User: The target is a GNAT superfamily N-acetyltransferase from Pseudoxanthomonas.

Target sequence: MNLFPALVPRGRVSPPTFPATAGYTVARVSRRDIEVLMALCDLQRDRGRSPAADDRETSAGLLELMEALFDPPLRAWAWIARDGEAAVGYAAATVGFSLLERGYYLRLESLYVDPAHHGRDVEARLLASASATAVQLGCFAVQWQQGAGLPPLQLSGASIGDGRCGMLRLSTPTAS

Starting binder: MSEETRELLRFLFRVVRAIFRQEPDIEKVYVEIPDDDLKILFARNGNGVTAYFYTGDEVYVIRA

Folding the sequences together gives this model.
Amino acid sequence: MNLFPALVPRGRVSPPTFPATAGYTVARVSRRDIEVLMALCDLQRDRGRSPAADDRETSAGLLELMEALFDPPLRAWAWIARDGEAAVGYAAATVGFSLLERGYYLRLESLYVDPAHHGRDVEARLLASASATAVQLGCFAVQWQQGAGLPPLQLSGASIGDGRCGMLRLSTPTAS
Amino acid sequence: MSEETRELLRFLFRVVRAIFRQEPDIEKVYVEIPDDDLKILFARNGNGVTAYFYTGDEVYVIRA
């Protein structure tokens, strides 16, 4: 007789999901979000670039973007953060394959938050949503790097904007 | 510990709490930021999160 039995795992109970009381929501982009997403990307790009580019086609690359985000096989993933109805930030990612780990990972390509909303967990919520998608895709990690012509990632309160790299390894139960 | 590192750790705790809230299937998150020599294992702990900090041969534990 075992007087101190190992705890037998019960079936997993999903905790209730509650919206954050801060008023921010993060959702994966849908086709209806494409213009908002492009505007956020433009804001991020213009912050690091001269606005004097002469002939800006607002529809440039639209078909490729919609194909990458919505037409299987998907090649890109993106999320928008909103404060109420106002879009205040986004994240974008792709999937890479690591020969060393022999597994897929989510590569975070962009994470941008309107400076007026820094310090309010928006970045953390965007990264958490990307991590959730990474699990759904069977990725072992979310990873990011700097230097490839992208602006540095801006994390609330912590300065890693000088080209830091990072990785979140995501562990799930064996049954997952 | 520097104030910059403290702020990074607070941010990482918020990220991991958000992950655990959104994804019940994730039991652990291992964070590695080589430029800061930062290696942390975050694990679910009942109502909260336990962090295991790896420094050389030692492990420090913080519950939050």

All structures and outcomes here come from computational prediction, not from measurement.

What does the binder replacement Tyr30Glu do?

Model: It is predicted to boost binding. In the binder's first strand, Tyr30 rests against target Arg169 and shares a backbone hydrogen bond with it. Glutamate keeps that bond and adds a salt bridge, which probably explains the gain. This becomes the baseline.

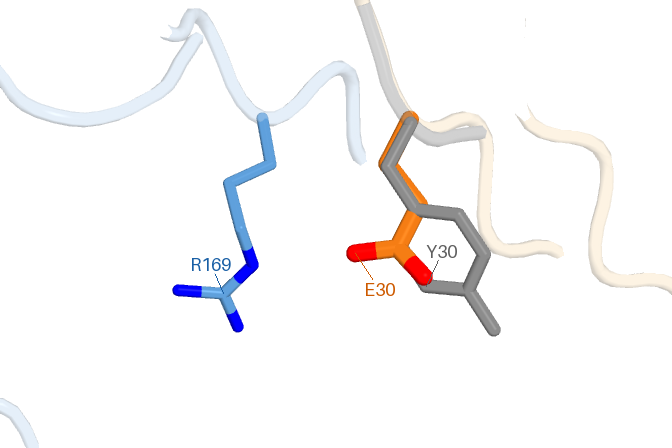
Tyr30Glu beside target Arg169, with the old side chain gray, the new one orange and the target blue. Here and below, any dashes link polar atoms that lie close in one sampled model; the text goes by what most predictions agree on, which may be fewer bonds.

User: What about Leu12Met, Glu30Asp and Ile33Thr together?

Model: The predicted effect is negative, so the baseline stays. Aspartate keeps the backbone bond to target Arg169 but loses the salt bridge, perhaps through shorter reach. Helix position 12 and strand position 33 only graze the target before and after. The binder also shifts, and no single replacement can be blamed.

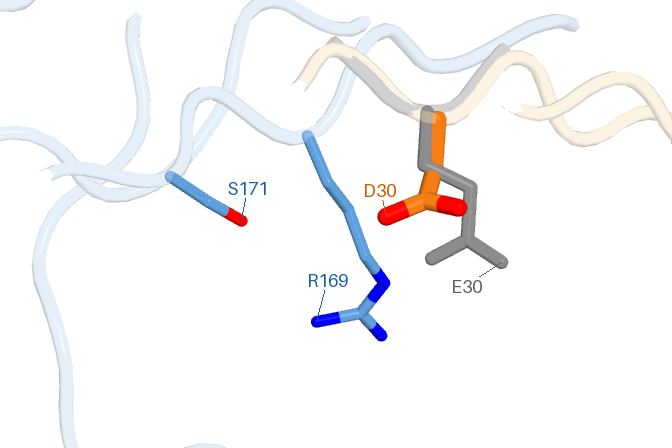
Glu30Asp with target Arg169 and Ser171.

User: How do Ala18Leu, Val31Arg and Arg63Tyr fare?

Model: This variant is predicted to bind far worse and is dropped. It has no reliable placement, so its contacts are unknown. In the baseline, Ala18 skims target Ala128, Arg63 has no lasting partner, and Val31 lies against target Leu168. Putting a charge at that hydrophobic strand contact is a plausible cause, though not an isolated one.

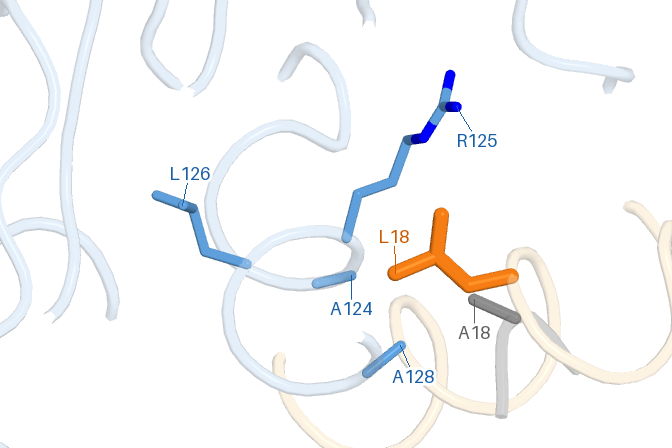
Ala18Leu overlaid on the earlier pose, near target Ala124, Arg125 and Ala128.

User: And Glu58Ile with Val61Pro?

Model: Predicted binding is about the same, and neither is kept. The pose moves, but both positions, in the binder's fourth strand, remain without stable target contact.

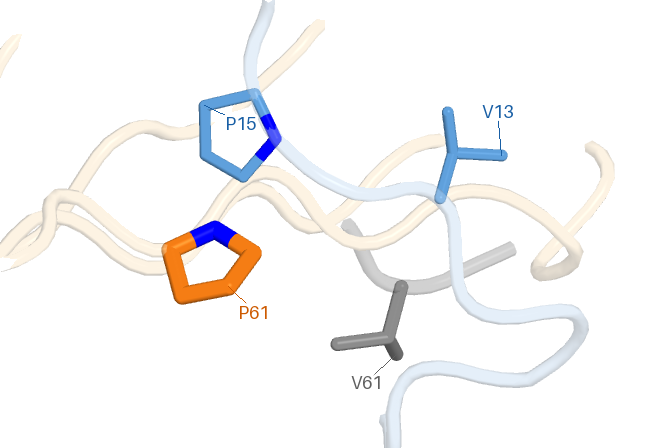
Val61Pro near target Val13 and Pro15, with the old binder overlaid on the new pose.

User: What happens with Arg17Trp, Glu23His and Ile33Val?

Model: Together they are predicted to diminish binding and are discarded. Helix position 17 gains contact with target Phe18. In the loop, His23 retains contact with target Ala132, hydrogen bonds to its backbone and reaches target Val135. Val33 meets target Ile160 more fully than isoleucine does. These added contacts do not explain the decline.

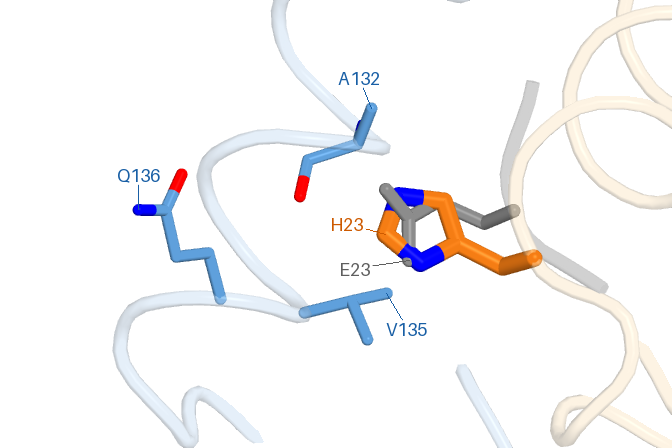
Glu23His with target Ala132, Val135 and Gln136.

User: What does Glu4Asp do?

Model: The predicted effect is neutral, so Glu4 stays. This early helix position keeps its charge and goes from no regular contact to merely brushing target Ala158.

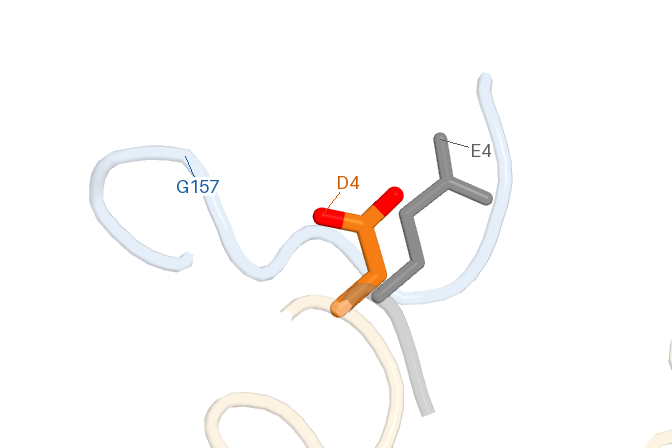
Glu4Asp near target Gly157.

User: And Arg10Ile?

Model: Predicted binding hardly changes, and the baseline stands. Unlike arginine, isoleucine at this helix position settles against target Pro16 and Phe18 in a shifted pose. The hydrophobic match looks reasonable but brings no clear advantage.

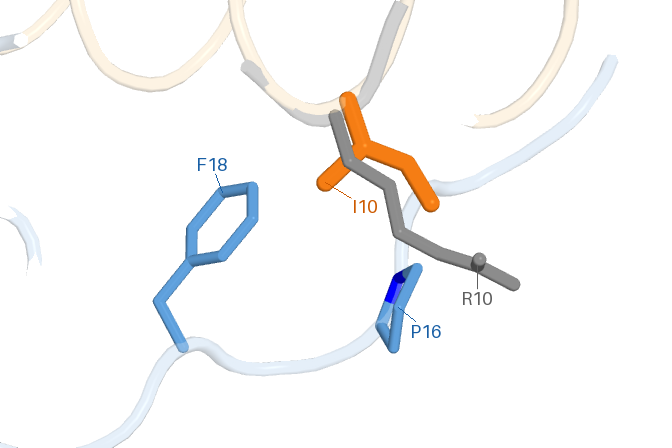
Arg10Ile with target Pro16 and Phe18.

User: How about Glu4Gln with Phe11Tyr?

Model: The variant is predicted to bind about as well and is not adopted. Phe11, in the helix, lies against target Glu123, Ala124 and Ile160, whereas the more polar tyrosine meets target Ser156 as the binder moves. Gln4 adds only a faint touch on target Ser159.

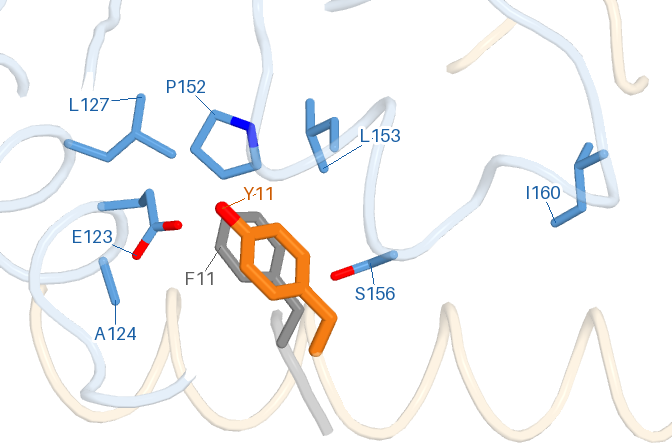
Phe11Tyr among target Glu123, Ala124, Ser156 and Ile160.

User: What comes of Leu8Tyr and Asp25Glu?

Model: The design is predicted to bind worse, so both are dropped. Helix position 8 trades target Ile160 for Leu153, while loop position 25 stays at the fringe of target Ser171 to Pro173. The bulky ring may displace the helix, but this trial cannot separate the two replacements.

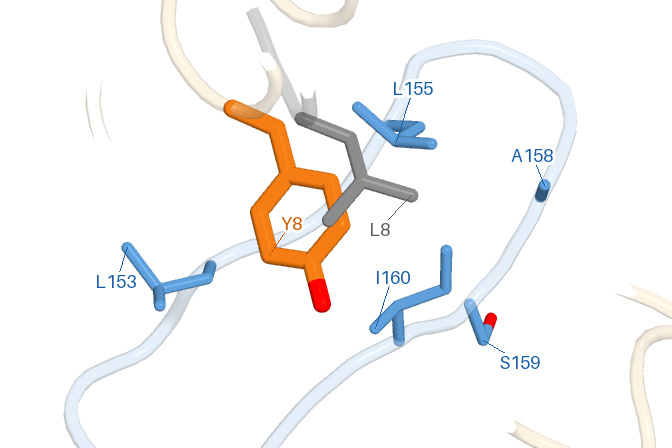
Leu8Tyr with target Leu153, Leu155 and Ile160.

User: And Leu8Phe with Gln22Phe?

Model: Their predicted effect is negative, leaving the baseline unchanged. Phe8 loses target Ile160 and only skims Pro151 and Leu155. At the helix end, Phe22 moves from target Ala128 to Phe18 and Pro19, giving up glutamine's hydrogen bond to target Ser129. Either ring could be responsible.

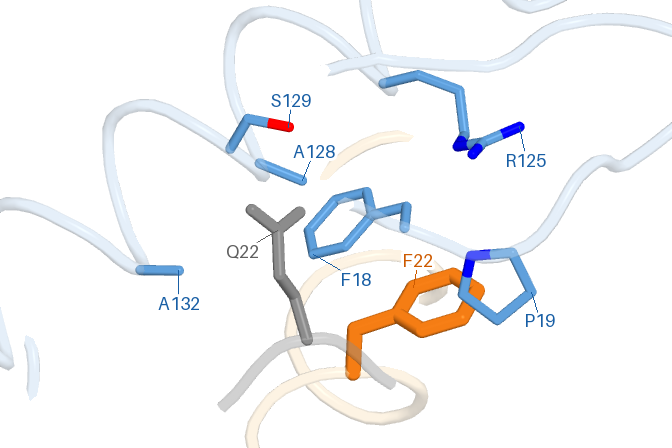
Gln22Phe with target Phe18, Pro19, Ala128 and Ser129.

User: What do Gln22Glu and Ile26Leu do?

Model: They are predicted to boost binding, and both enter the baseline. Loop residue Leu26 keeps isoleucine's contact with target Val135 and adds Leu170, Ser171 and Thr172. Glu22 leaves target Ala128 and Ser129 for Ala132. Leucine's different branching may fit better between the target's helix and strand, although the gain belongs to the pair.

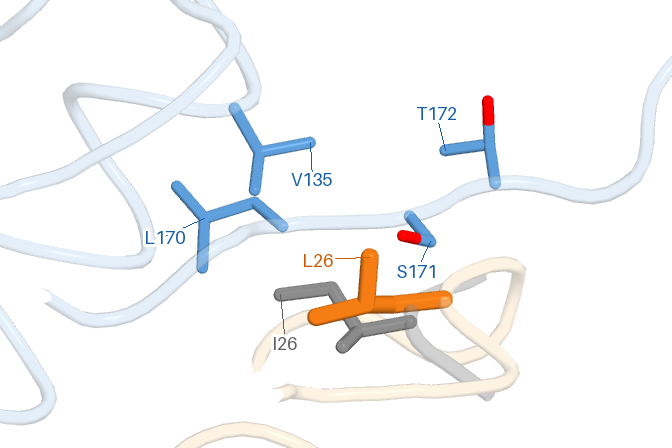
Ile26Leu with target Val135, Leu170, Ser171 and Thr172.

User: What about Leu8Ala?

Model: This design is predicted to bind better and becomes the baseline. Leu8 only grazes target Ala158, whereas alanine sits against target Leu155. As the binder shifts, its Thr5 hydrogen bonds to the backbone of target Ser156 and its Val15 meets target Ala128. A small side chain may let the helix seat better, consistent with both aromatic trials here.

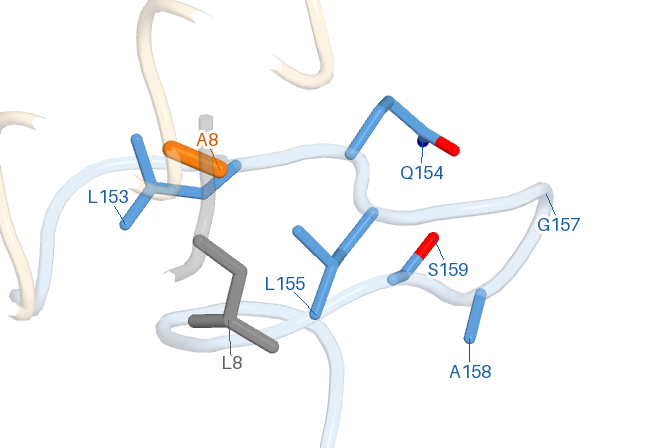
Leu8Ala near target Leu153, Leu155 and Ala158.

User: How do Leu12Phe, Ile19Thr and Glu32Leu fare?

Model: The predicted effect is positive, and all three carry forward. In the helix, Phe12 reaches target Trp144 and Leu168, where leucine just brushes Ile160, and Thr19 keeps target Ser131 but loses Ala128. Strand residue Leu32 preserves the backbone bond to target Met167 and trades a salt bridge with target Arg169 for contact with target Phe4. Added hydrophobic packing may drive the gain, but no replacement is isolated. The pose shifts, and the recent contacts of binder Thr5 and Ala8 disappear.

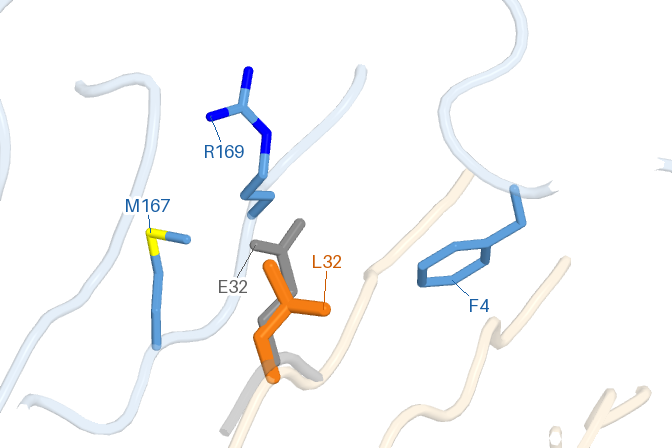
Glu32Leu with target Phe4, Met167 and Arg169.

User: And Glu7Arg?

Model: It is predicted to diminish binding sharply and is not kept. This reverses a charge on the helix, but Glu7 has no consistent target partner in the baseline and the variant cannot be placed with confidence. The contacts offer no explanation.

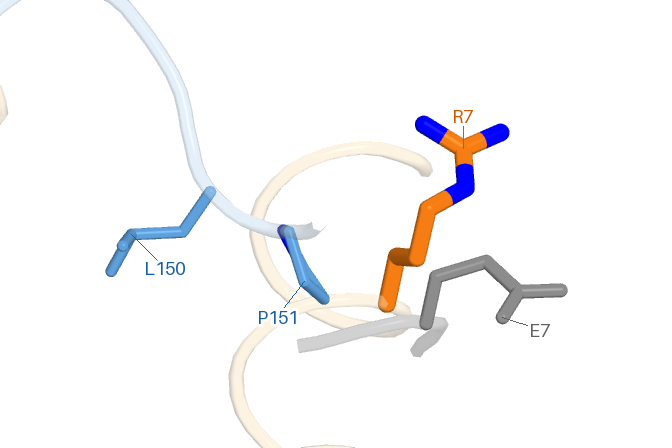
Glu7Arg with target Leu150 and Pro151.

User: What does Glu27Asp do?

Model: The predicted effect is strongly negative, so Glu27 stays. It begins the binder's first strand, bonding backbone to backbone with target Ser171 and leaning on target Pro173. Aspartate is shorter and generally less suited to strands, which might disturb this pairing, but there is no dependable pose to confirm that.

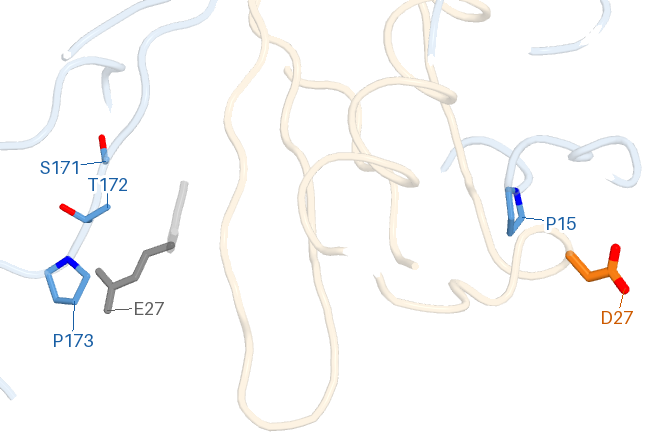
Glu27Asp overlaid on the earlier pose, near target Ser171, Thr172 and Pro173.

User: What about Glu7Arg combined with Ile62Gln?

Model: Predicted binding is roughly unchanged, and the baseline holds. Arg7 lightly touches target Gly157 and Ser159, while Gln62, in the fourth strand, loses isoleucine's contacts with target Val13 and Pro16. Nothing here explains why the pair fares so differently from Glu7Arg alone, so arginine at position 7 is not always harmful.

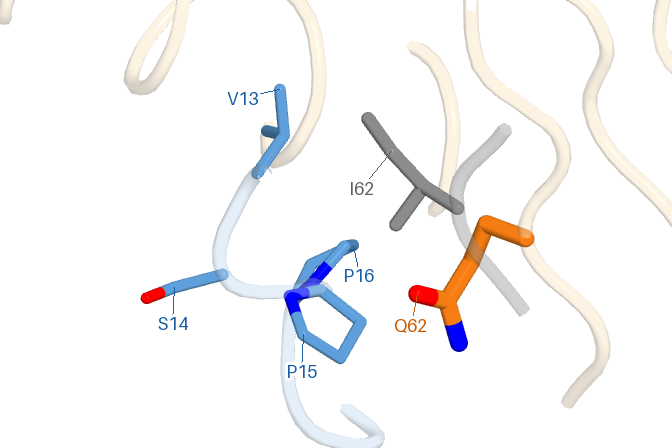
Ile62Gln with target Val13, Pro15 and Pro16.

User: And Arg17Trp by itself?

Model: The variant is predicted to bind far worse and is set aside. Both side chains lie against target Phe18. Elsewhere, binder Glu30 loses target Phe4, and binder Ile33 loses target Trp144 and Gln146. The cost may be indirect, since the local contact does not account for it.

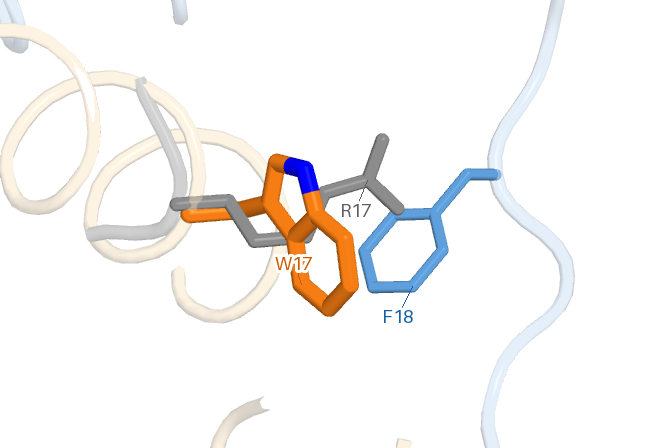
Arg17Trp beside target Phe18.

User: What happens with Ala18Leu and Thr55Asp?

Model: The pair is predicted to boost binding and joins the baseline. Where alanine scarcely reaches target Ala128, Leu18 rests on both Ala128 and Arg125. Binder Arg14 gains target Asp121 and Ala124 as the pose adjusts. Position 55, in the third strand, still has no stable contact, so leucine filling space between the helices is the likelier, though unproven, cause. Ala18Leu is evidently tolerable here, unlike in its earlier combination with Val31Arg and Arg63Tyr.

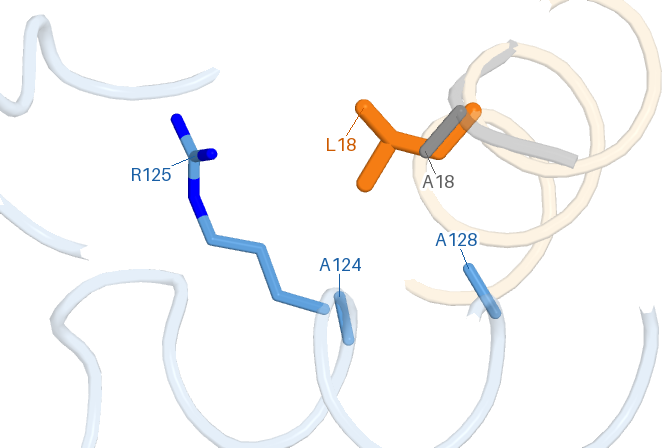
Ala18Leu with target Ala124, Arg125 and Ala128.

User: Which design is best overall?

Model: The current baseline, which is predicted to bind far better than the start and has a confidently modelled interface. It carries Leu8Ala, Leu12Phe, Ala18Leu, Ile19Thr, Gln22Glu, Ile26Leu, Tyr30Glu, Glu32Leu and Thr55Asp.

Final binder: MSEETREALRFFFRVVRLTFREEPDLEKVEVLIPDDDLKILFARNGNGVTAYFYDGDEVYVIRA

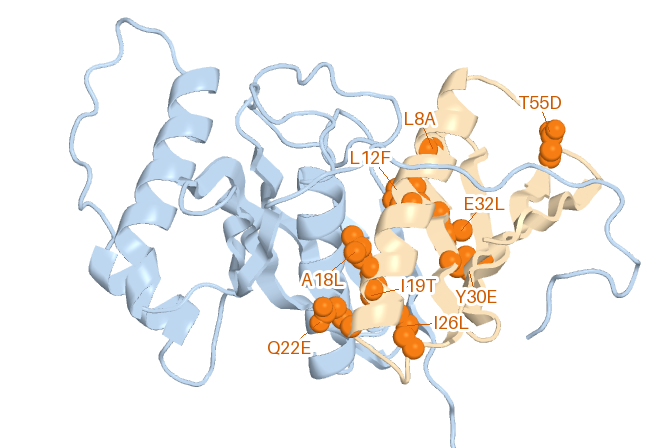
The final complex, with the target pale blue, the binder pale orange and side chains that differ from the start as orange spheres.

User: What does this target want from a binder?

Model: The predictions favor a binder strand, positions 27 to 32, that pairs with the backbone of target Met167 to Ser171. Glutamate suits 27 and 30, although the Glu30 salt bridge is absent from the final model. Hydrophobic Val29, Val31 and Leu32 line this strand, with loop Leu26 against target Val135 and Leu170, and acidic Asp36 pairing with target Arg164.

On the binder's helix, they favor a small residue at 8, an aromatic at 12 against target Trp144 and Leu168, and nonpolar side chains at 11, 15 and 18 along target Ala124 to Ala128. Binder Arg14 adds a salt bridge to target Asp121. Several of these preferences rest on grouped replacements or on contacts alone.

The predictions argue against aspartate at binder position 27 and tryptophan at 17, while arginine at 7 depends on context. More tentatively, since they appear only in combinations, aromatics at 8, aspartate at 30 and arginine at 31 are also disfavored.